The target is a phage protein from Pseudomonas.

Target sequence: MSEVNRDITLEFADLEFTFHLTPQDVTKYFNSTTNNNKVAPANNLLMTTVKQEEKASLKPFLANPVTVMELVGALLEEYSPDIDVIVKKPSTTLSA

Starting nanobody, numbered sequentially along its chain: DVQLVESGGGLVQPGGSLRLSCAASGRLSSKAIMGWFRQAPGKEREFIGAIGTKNNYVYYALSEYGRFTISRDNSKNTLYLQMNSLRPEDTAVYYCAALDFSSSRSGELDLYWGQGTLVTVSS

This is the structural model for those sequences.
């Protein structure tokens, strides 16, 4: 099975947002992103993967494309975990 | 200011192997992701997988896990796609892409595409 941590918590604006990412979510983002359509696929990735209870709190922040792109960049970086011989990188949060 | 050039495509028999290369000119940031896509005749572009420039870890579309390997040369801006056990349905133009999030603070994504390299799997 996958060894990737699929729940990623980011801290933003004194809030925590938890995203559940799967390979299918990431594939959809990459397939949708084109030179003429960059922000909408990023917005969709965030809204479809954020914890349901947190969608309403997240949505107003996504009106700003800077916020959208910063969050997607952070998510994709964290979705790429260490392997066997590499020192494990700390996650953004360890809370349960 | 970043250009991507694919190479290594060609004709190969079913069951064969092929290694594609993508050379990047210019400088990608530590917030960049490089990936491979393909487009078969009459079909939509299909994501194969991607690798980050910082961590060198690979995301794969599930259907491509077992036969394809994406890697990167640490000393060069070169991305590779190793394809094994090739099948006729792998026939497509293969594209390299780079998504650079270094401009994310301006709400931008720098997206670069190569010209593509043709892979034909046929006896």
């Amino acid at each position: 099975m996958s060894e990737v941590n699929r729940d990623i918590t980011l801290e933003f604006a004194d809030l925590e947002f938890t995203f559940h990412l799967t390979p299918q979510d990431v594939t959809k983002y990459f397939n949708s992103t084109t030179n003429n359509n960059k922000v909408a696929p990023a917005n969709n990735l965030l809204m479809t993967t954020v914890k349901q209870e947190e969608k309403a709190s997240l949505k107003p922040f996504l009106a700003n494309p800077v916020t959208v792109m910063e969050l997607v960049g952070a998510l994709l970086e964290e979705y790429s975990p260490d392997i066997d011989v590499i020192v494990k990188k700390p996650s953004t949060t360890l809370s349960a | 200011d970043v250009q991507l050039v694919e190479s290594g495509g060609g004709l190969v028999q079913p069951g064969g192997s092929l290694r594609l290369s993508c050379a990047a000119s210019g400088r990608l940031s530590s917030k960049a992701i490089m990936g491979w896509f393909r487009q078969a005749p009459g079909k939509e572009r299909e994501f194969i997988g991607a690798i980050g420039t910082k961590n060198n870890y690979v995301y794969y579309a599930l259907s491509e896990y077992g036969r394809f390997t994406i890697s990167r040369d640490n000393s060069k801006n070169t991305l590779y796609l190793q394809m094994n056990s090739l099948r006729p349905e792998d026939t497509a133009v293969y594209y390299c892409a780079a998504l650079d999030f270094s401009s994310s603070r301006s709400g931008e994504l720098d997206l670069y595409w190569g010209q593509g390299t043709l892979v034909t799997v046929s006896s």

Every structure and binding effect described here is computed, not measured.

## Mutant 1

Q: What does S104K do in the binder's CDR3?

A: Predicted binding is reduced. S104 lies against target M69 and E70 and hydrogen-bonds to E70, while the mutant has no reliably modelled pose. Lysine complements the glutamate's charge but may be too long here.

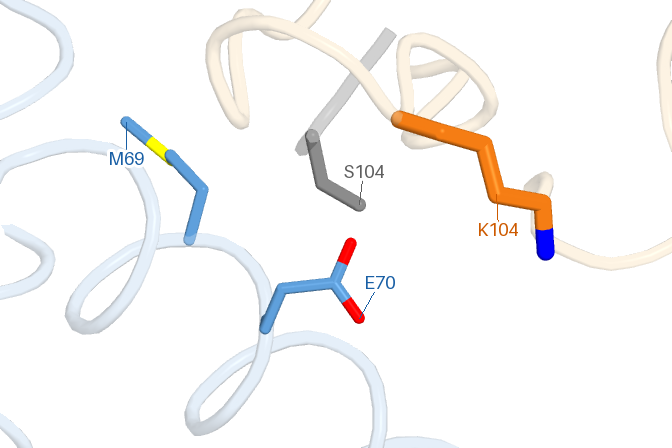
S104K overlaid on the earlier pose near target M69 and E70, with the old side chain gray, the new one orange and target residues blue. The close-ups each come from a single predicted structure, whose polar contacts are dashed; the discussion ignores those that don't recur across predictions.

## Mutant 2

Q: How does I33V/Y57G/L109K, spanning all three CDRs, fare?

A: Predicted affinity is lower. Originally, I33 contacts target F30 and L76, Y57 covers target S80, P81 and I83, and L109 meets target K38 and M69. The mutant cannot be placed with confidence, and no single replacement can be blamed.

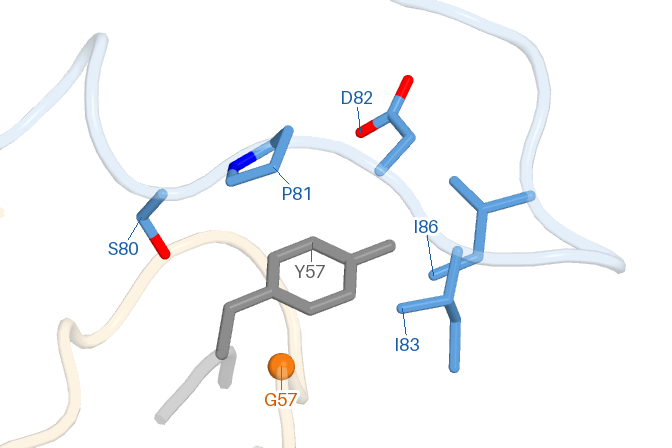
Y57G overlaid on the earlier pose, near target S80, P81 and I83.

## Mutant 3

Q: What follows from S29L in CDR1?

A: It is predicted to destabilize the complex. Binder S29 has no steady target contact and the mutant's pose is uncertain, so contacts do not explain the loss.

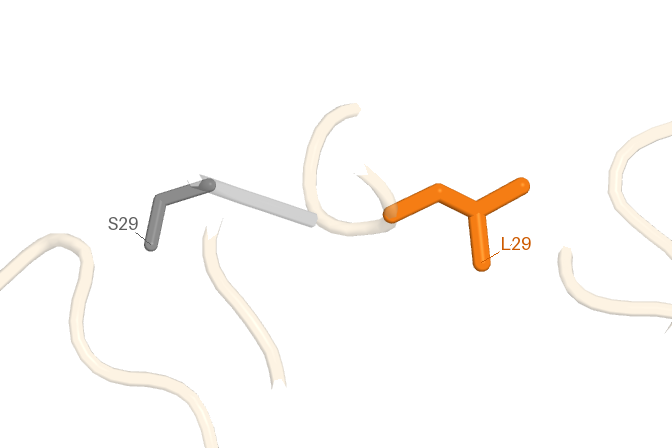
S29L overlaid on the earlier pose, with no target residue close enough to draw.

## Mutant 4

Q: What about Y57L/G107R/E108D, in CDR2 and CDR3?

A: Predicted affinity decreases, and no dependable pose emerges. The ring against target S80, P81 and I83 is removed. G107 only grazes target V39, P65, V66 and M69, and E108 grazes M69. Arginine might crowd that largely nonpolar patch, but its effect is not isolated.

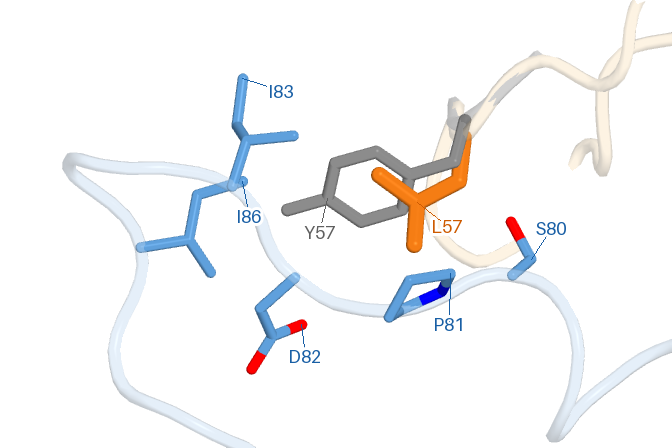
Y57L overlaid on the earlier pose, near target S80, P81 and I83.

## Mutant 5

Q: What does L109K do alone?

A: Predicted binding is greatly reduced, with no trustworthy pose. L109 rests on target K38 and M69 and makes a backbone hydrogen bond to K38. Lysine probably sacrifices nonpolar packing while bringing like charges together. The starting design remains the running best.

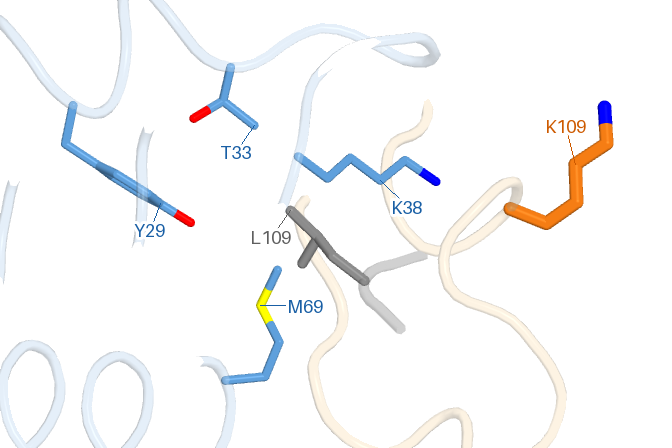
L109K overlaid on the earlier pose, near target Y29, T33, K38 and M69.

## Mutant 6

Q: Does K31R in CDR1 make a difference?

A: Predicted binding is improved, and this becomes the running best. K31 forms a salt bridge with target E70, whereas arginine bridges both E70 and E77, plausibly through its broader charged group. Binder K54 gives up its own bridge to E77.

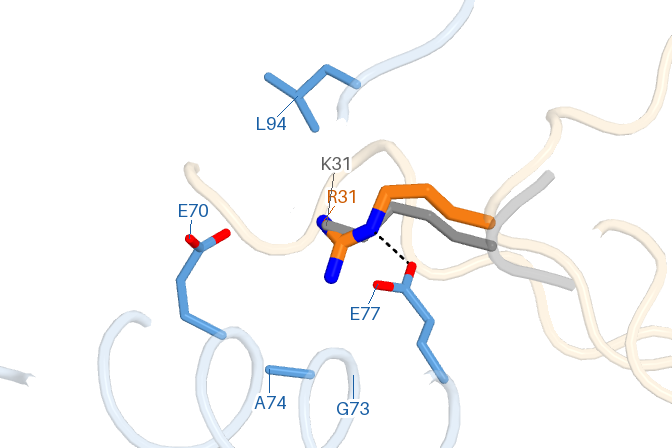
K31R with target E70, G73, A74 and E77.

## Mutant 7

Q: What does the same exchange do in CDR2, as K54R?

A: Predicted affinity is lower. Neither side chain holds a steady target contact here. The cost may be indirect, since R31 loses its bridge to target E70 and Y57 its packing against target S80.

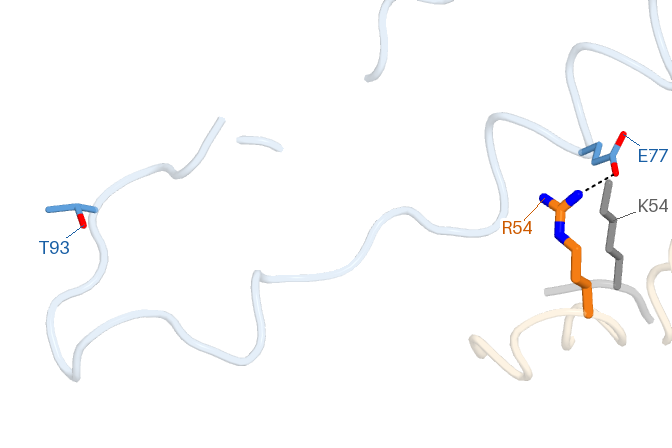
K54R with target E77 and T93.

## Mutant 8

Q: How does K54R/L109M/D110P compare with the running best?

A: It is predicted to destabilize the complex. R54 now bridges target E77 and E78, M109 keeps leucine's contacts, and P110 brushes target N35 and K38. However, R31 loses its bridge to target E70, and packing lapses between F101 and target V72 and between S104 and target E70. These losses may outweigh the new bridges.

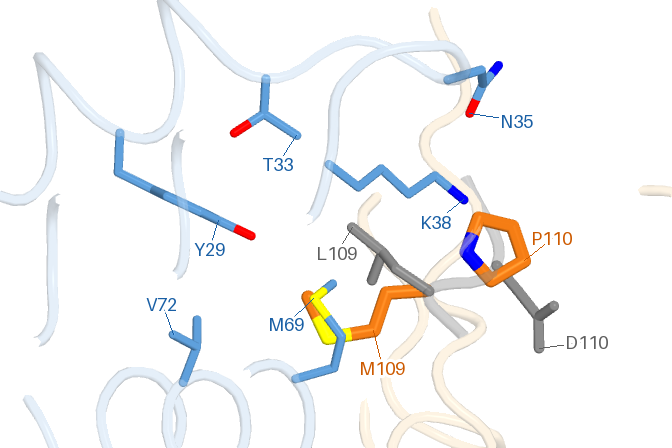
L109M/D110P with target residues including N35, K38 and M69.

## Mutant 9

Q: What happens with Y57G alone?

A: Predicted affinity increases, and Y57G joins K31R in the running best. Tyrosine leans on target S80, whereas glycine only skims S80 and P81, and R31 loses its bridge to target E70. The contacts do not explain the gain, though glycine may let CDR2 settle more comfortably.

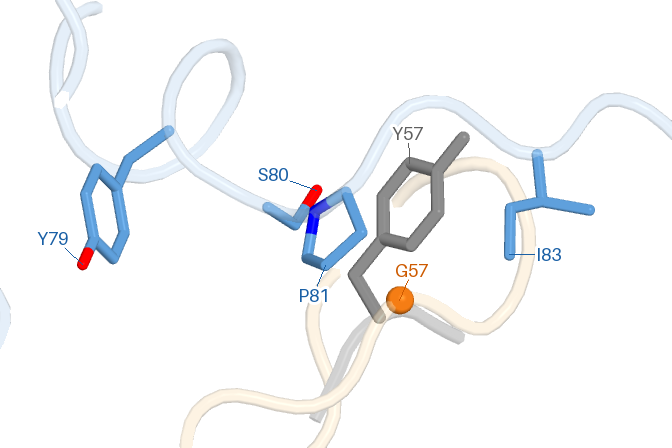
Y57G with target Y79, S80, P81 and I83.

## Mutant 10

Q: What does the neighboring replacement V58T do?

A: Predicted binding is essentially unchanged, and V58 stays. Valine grazes target P81 and threonine grazes target D82, suggesting that this position contributes little.

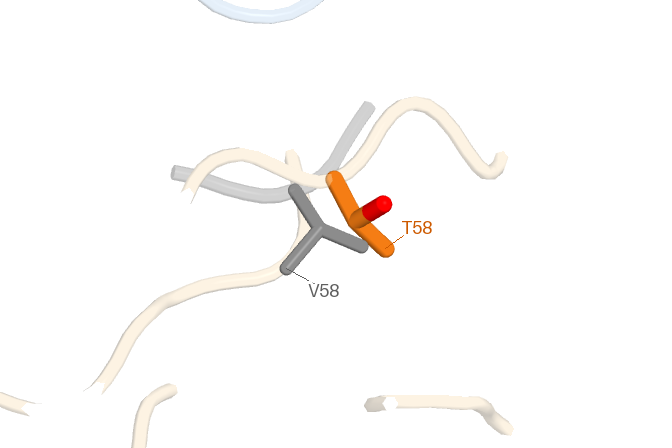
V58T, with no target residue close enough to draw.

## Mutant 11

Q: How does Y59V/L99E/S104K fare?

A: Predicted affinity is much lower, and the pose shifts. Binder positions 59 and 99 both lose contact with target F30, and Y59's hydrogen bond to the target L76 backbone disappears. E99 hydrogen-bonds to target Y29, K104 and R31 bridge to target E70, and binder A50 meets F30. These gains apparently cannot replace the original packing, though the three effects are not separable.

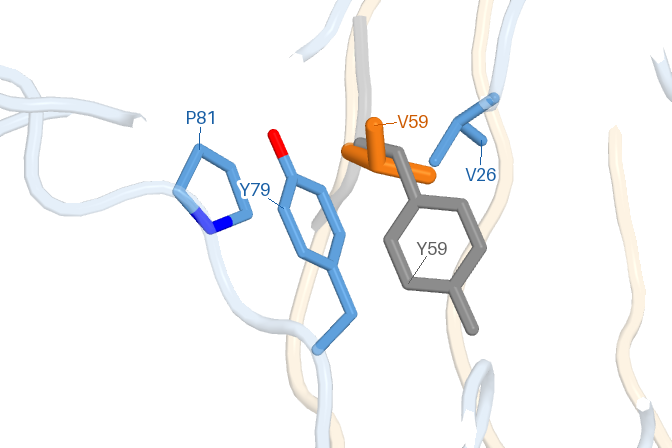
Y59V near target V26, Y79 and P81, with the old binder overlaid on the new pose.

## Mutant 12

Q: What does G52F do in CDR2?

A: Predicted binding is reduced. Glycine has no steady contact, while phenylalanine presses against target L76, E77 and S80. The added contact does not help, perhaps because the ring crowds the site or shields polar groups from water.

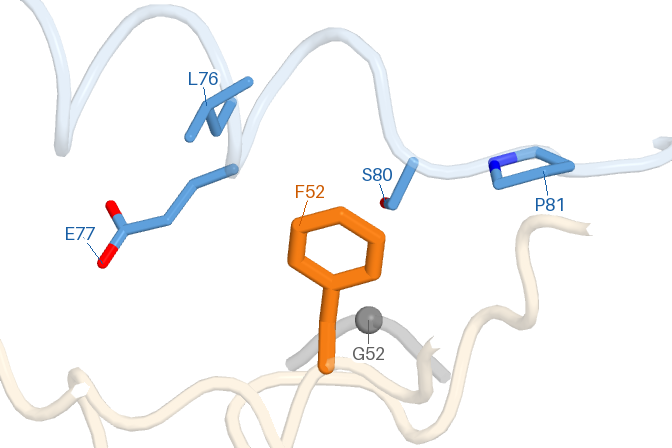
G52F with target L76, E77, S80 and P81.

## Mutant 13

Q: And N55S, in the same loop?

A: Predicted affinity decreases. Asparagine's packing against target I83 gives way to a serine hydrogen bond with target S80, and binder A50 gains contact with target F30. The trade seems unfavorable in this background.

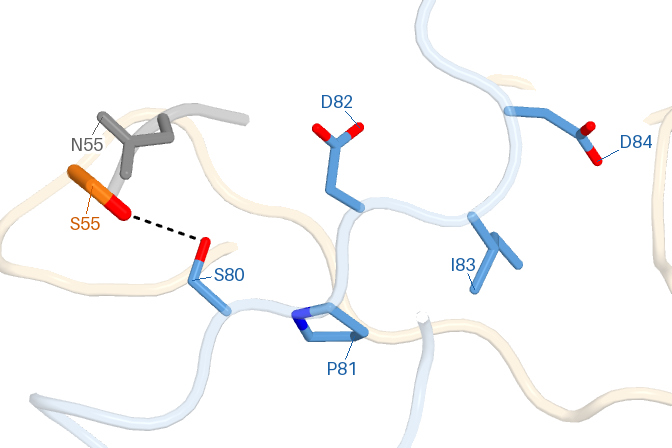
N55S with target S80 through D84.

## Mutant 14

Q: What results from K54R/N55S/L99F?

A: The combination is predicted to stabilize the complex, and all three replacements enter the running best. In CDR3, F99 keeps leucine's contacts with target Y29 and F30 and adds T33. S55 hydrogen-bonds to target S80, R54 stays against target E77 without lysine's bridge to E78, and L109 leaves target M69.

K54R and N55S each reduce predicted binding alone, the former in an earlier background. That points to the larger ring suiting the aromatic patch, but L99F is not tested by itself.

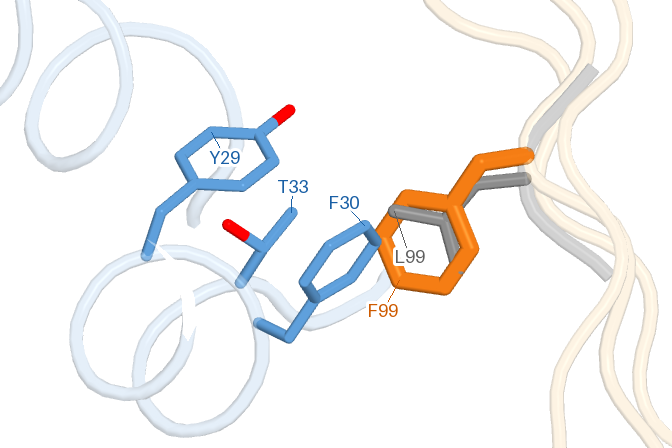
L99F with target Y29, F30 and T33.

## Mutant 15

Q: What does R105I do in CDR3?

A: Predicted affinity is lower. R105 makes a backbone hydrogen bond to target E70, while isoleucine has no steady contact. S104 also loses its packing against target M69 and E70, and R31 its bridge to target E77, despite some new contacts elsewhere. Isoleucine branches close to the backbone and may reshape the loop.

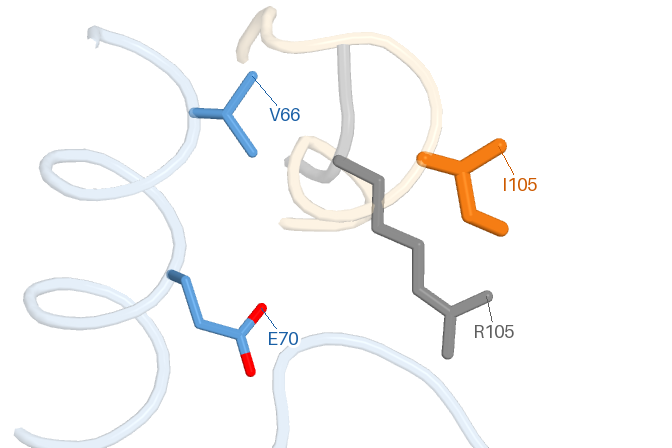
R105I with target V66 and E70.

## Mutant 16

Q: How does R54K/V58T/R105Y compare?

A: Predicted affinity is about the same, so the running best stands. K54 still lies against target E77, and T58 remains peripheral. Y105 lacks the backbone bond and only brushes target V66 and E70, while L109 regains target M69. That bond thus appears dispensable in this combination.

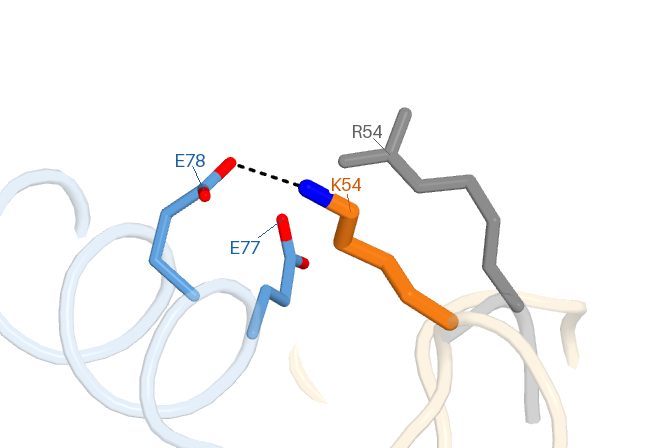
R54K with target E77 and E78.

## Mutant 17

Q: What is the effect of G57F/F99L/S104Q?

A: Predicted affinity decreases sharply. F57 finds no steady contact, and L99 keeps target F30 but loses Y29 and T33. Q104 hydrogen-bonds to target E70 without serine's packing. Y59 also loses target F30, and R105 its bond to target E70. Thinner aromatic packing and a looser CDR3 may both contribute.

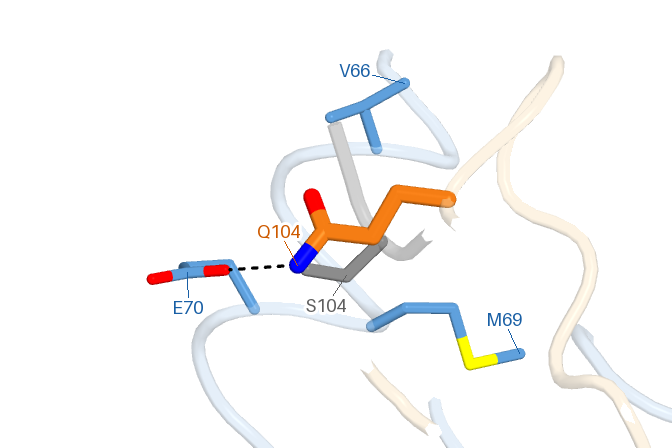
S104Q with target V66, M69 and E70.

## What the target wants

The overall best is mutant 14, carrying K31R/K54R/N55S/Y57G/L99F: DVQLVESGGGLVQPGGSLRLSCAASGRLSSRAIMGWFRQAPGKEREFIGAIGTRSNGVYYALSEYGRFTISRDNSKNTLYLQMNSLRPEDTAVYYCAAFDFSSSRSGELDLYWGQGTLVTVSS

Its predicted affinity is much higher than the starting design's, and its interface is modelled with moderate confidence.

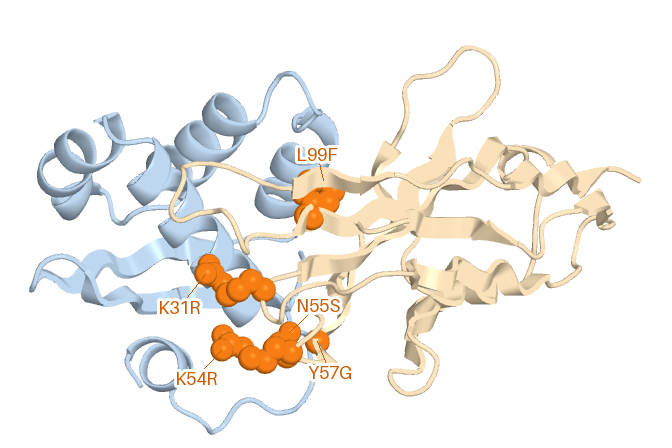
The final complex, with the target pale blue, the binder pale orange and side chains that differ from the start as orange spheres.

The predictions favor aromatic side chains around target F30, supplied by binder F37, F47, Y59 and F99. Nonpolar contacts extend from there, with F101 on target M69, V72, G73 and L76, I33 on target L76, and L109 beside target K38.

Along the target's acidic helix, they favor arginine at binder position 31, reaching target E77, and a small serine at 104, hydrogen-bonded to target E70. In CDR2 they favor glycine at 52 and 57, while R54 and S55 are supported only together with F99. Position 58 tolerates valine or threonine.

They disfavor lysine at binder position 109 most clearly, and also lysine at 104, isoleucine at 105, leucine at 29, phenylalanine at 52, and combinations that thin the packing around target F30. Extra salt bridges do not by themselves ensure higher predicted affinity.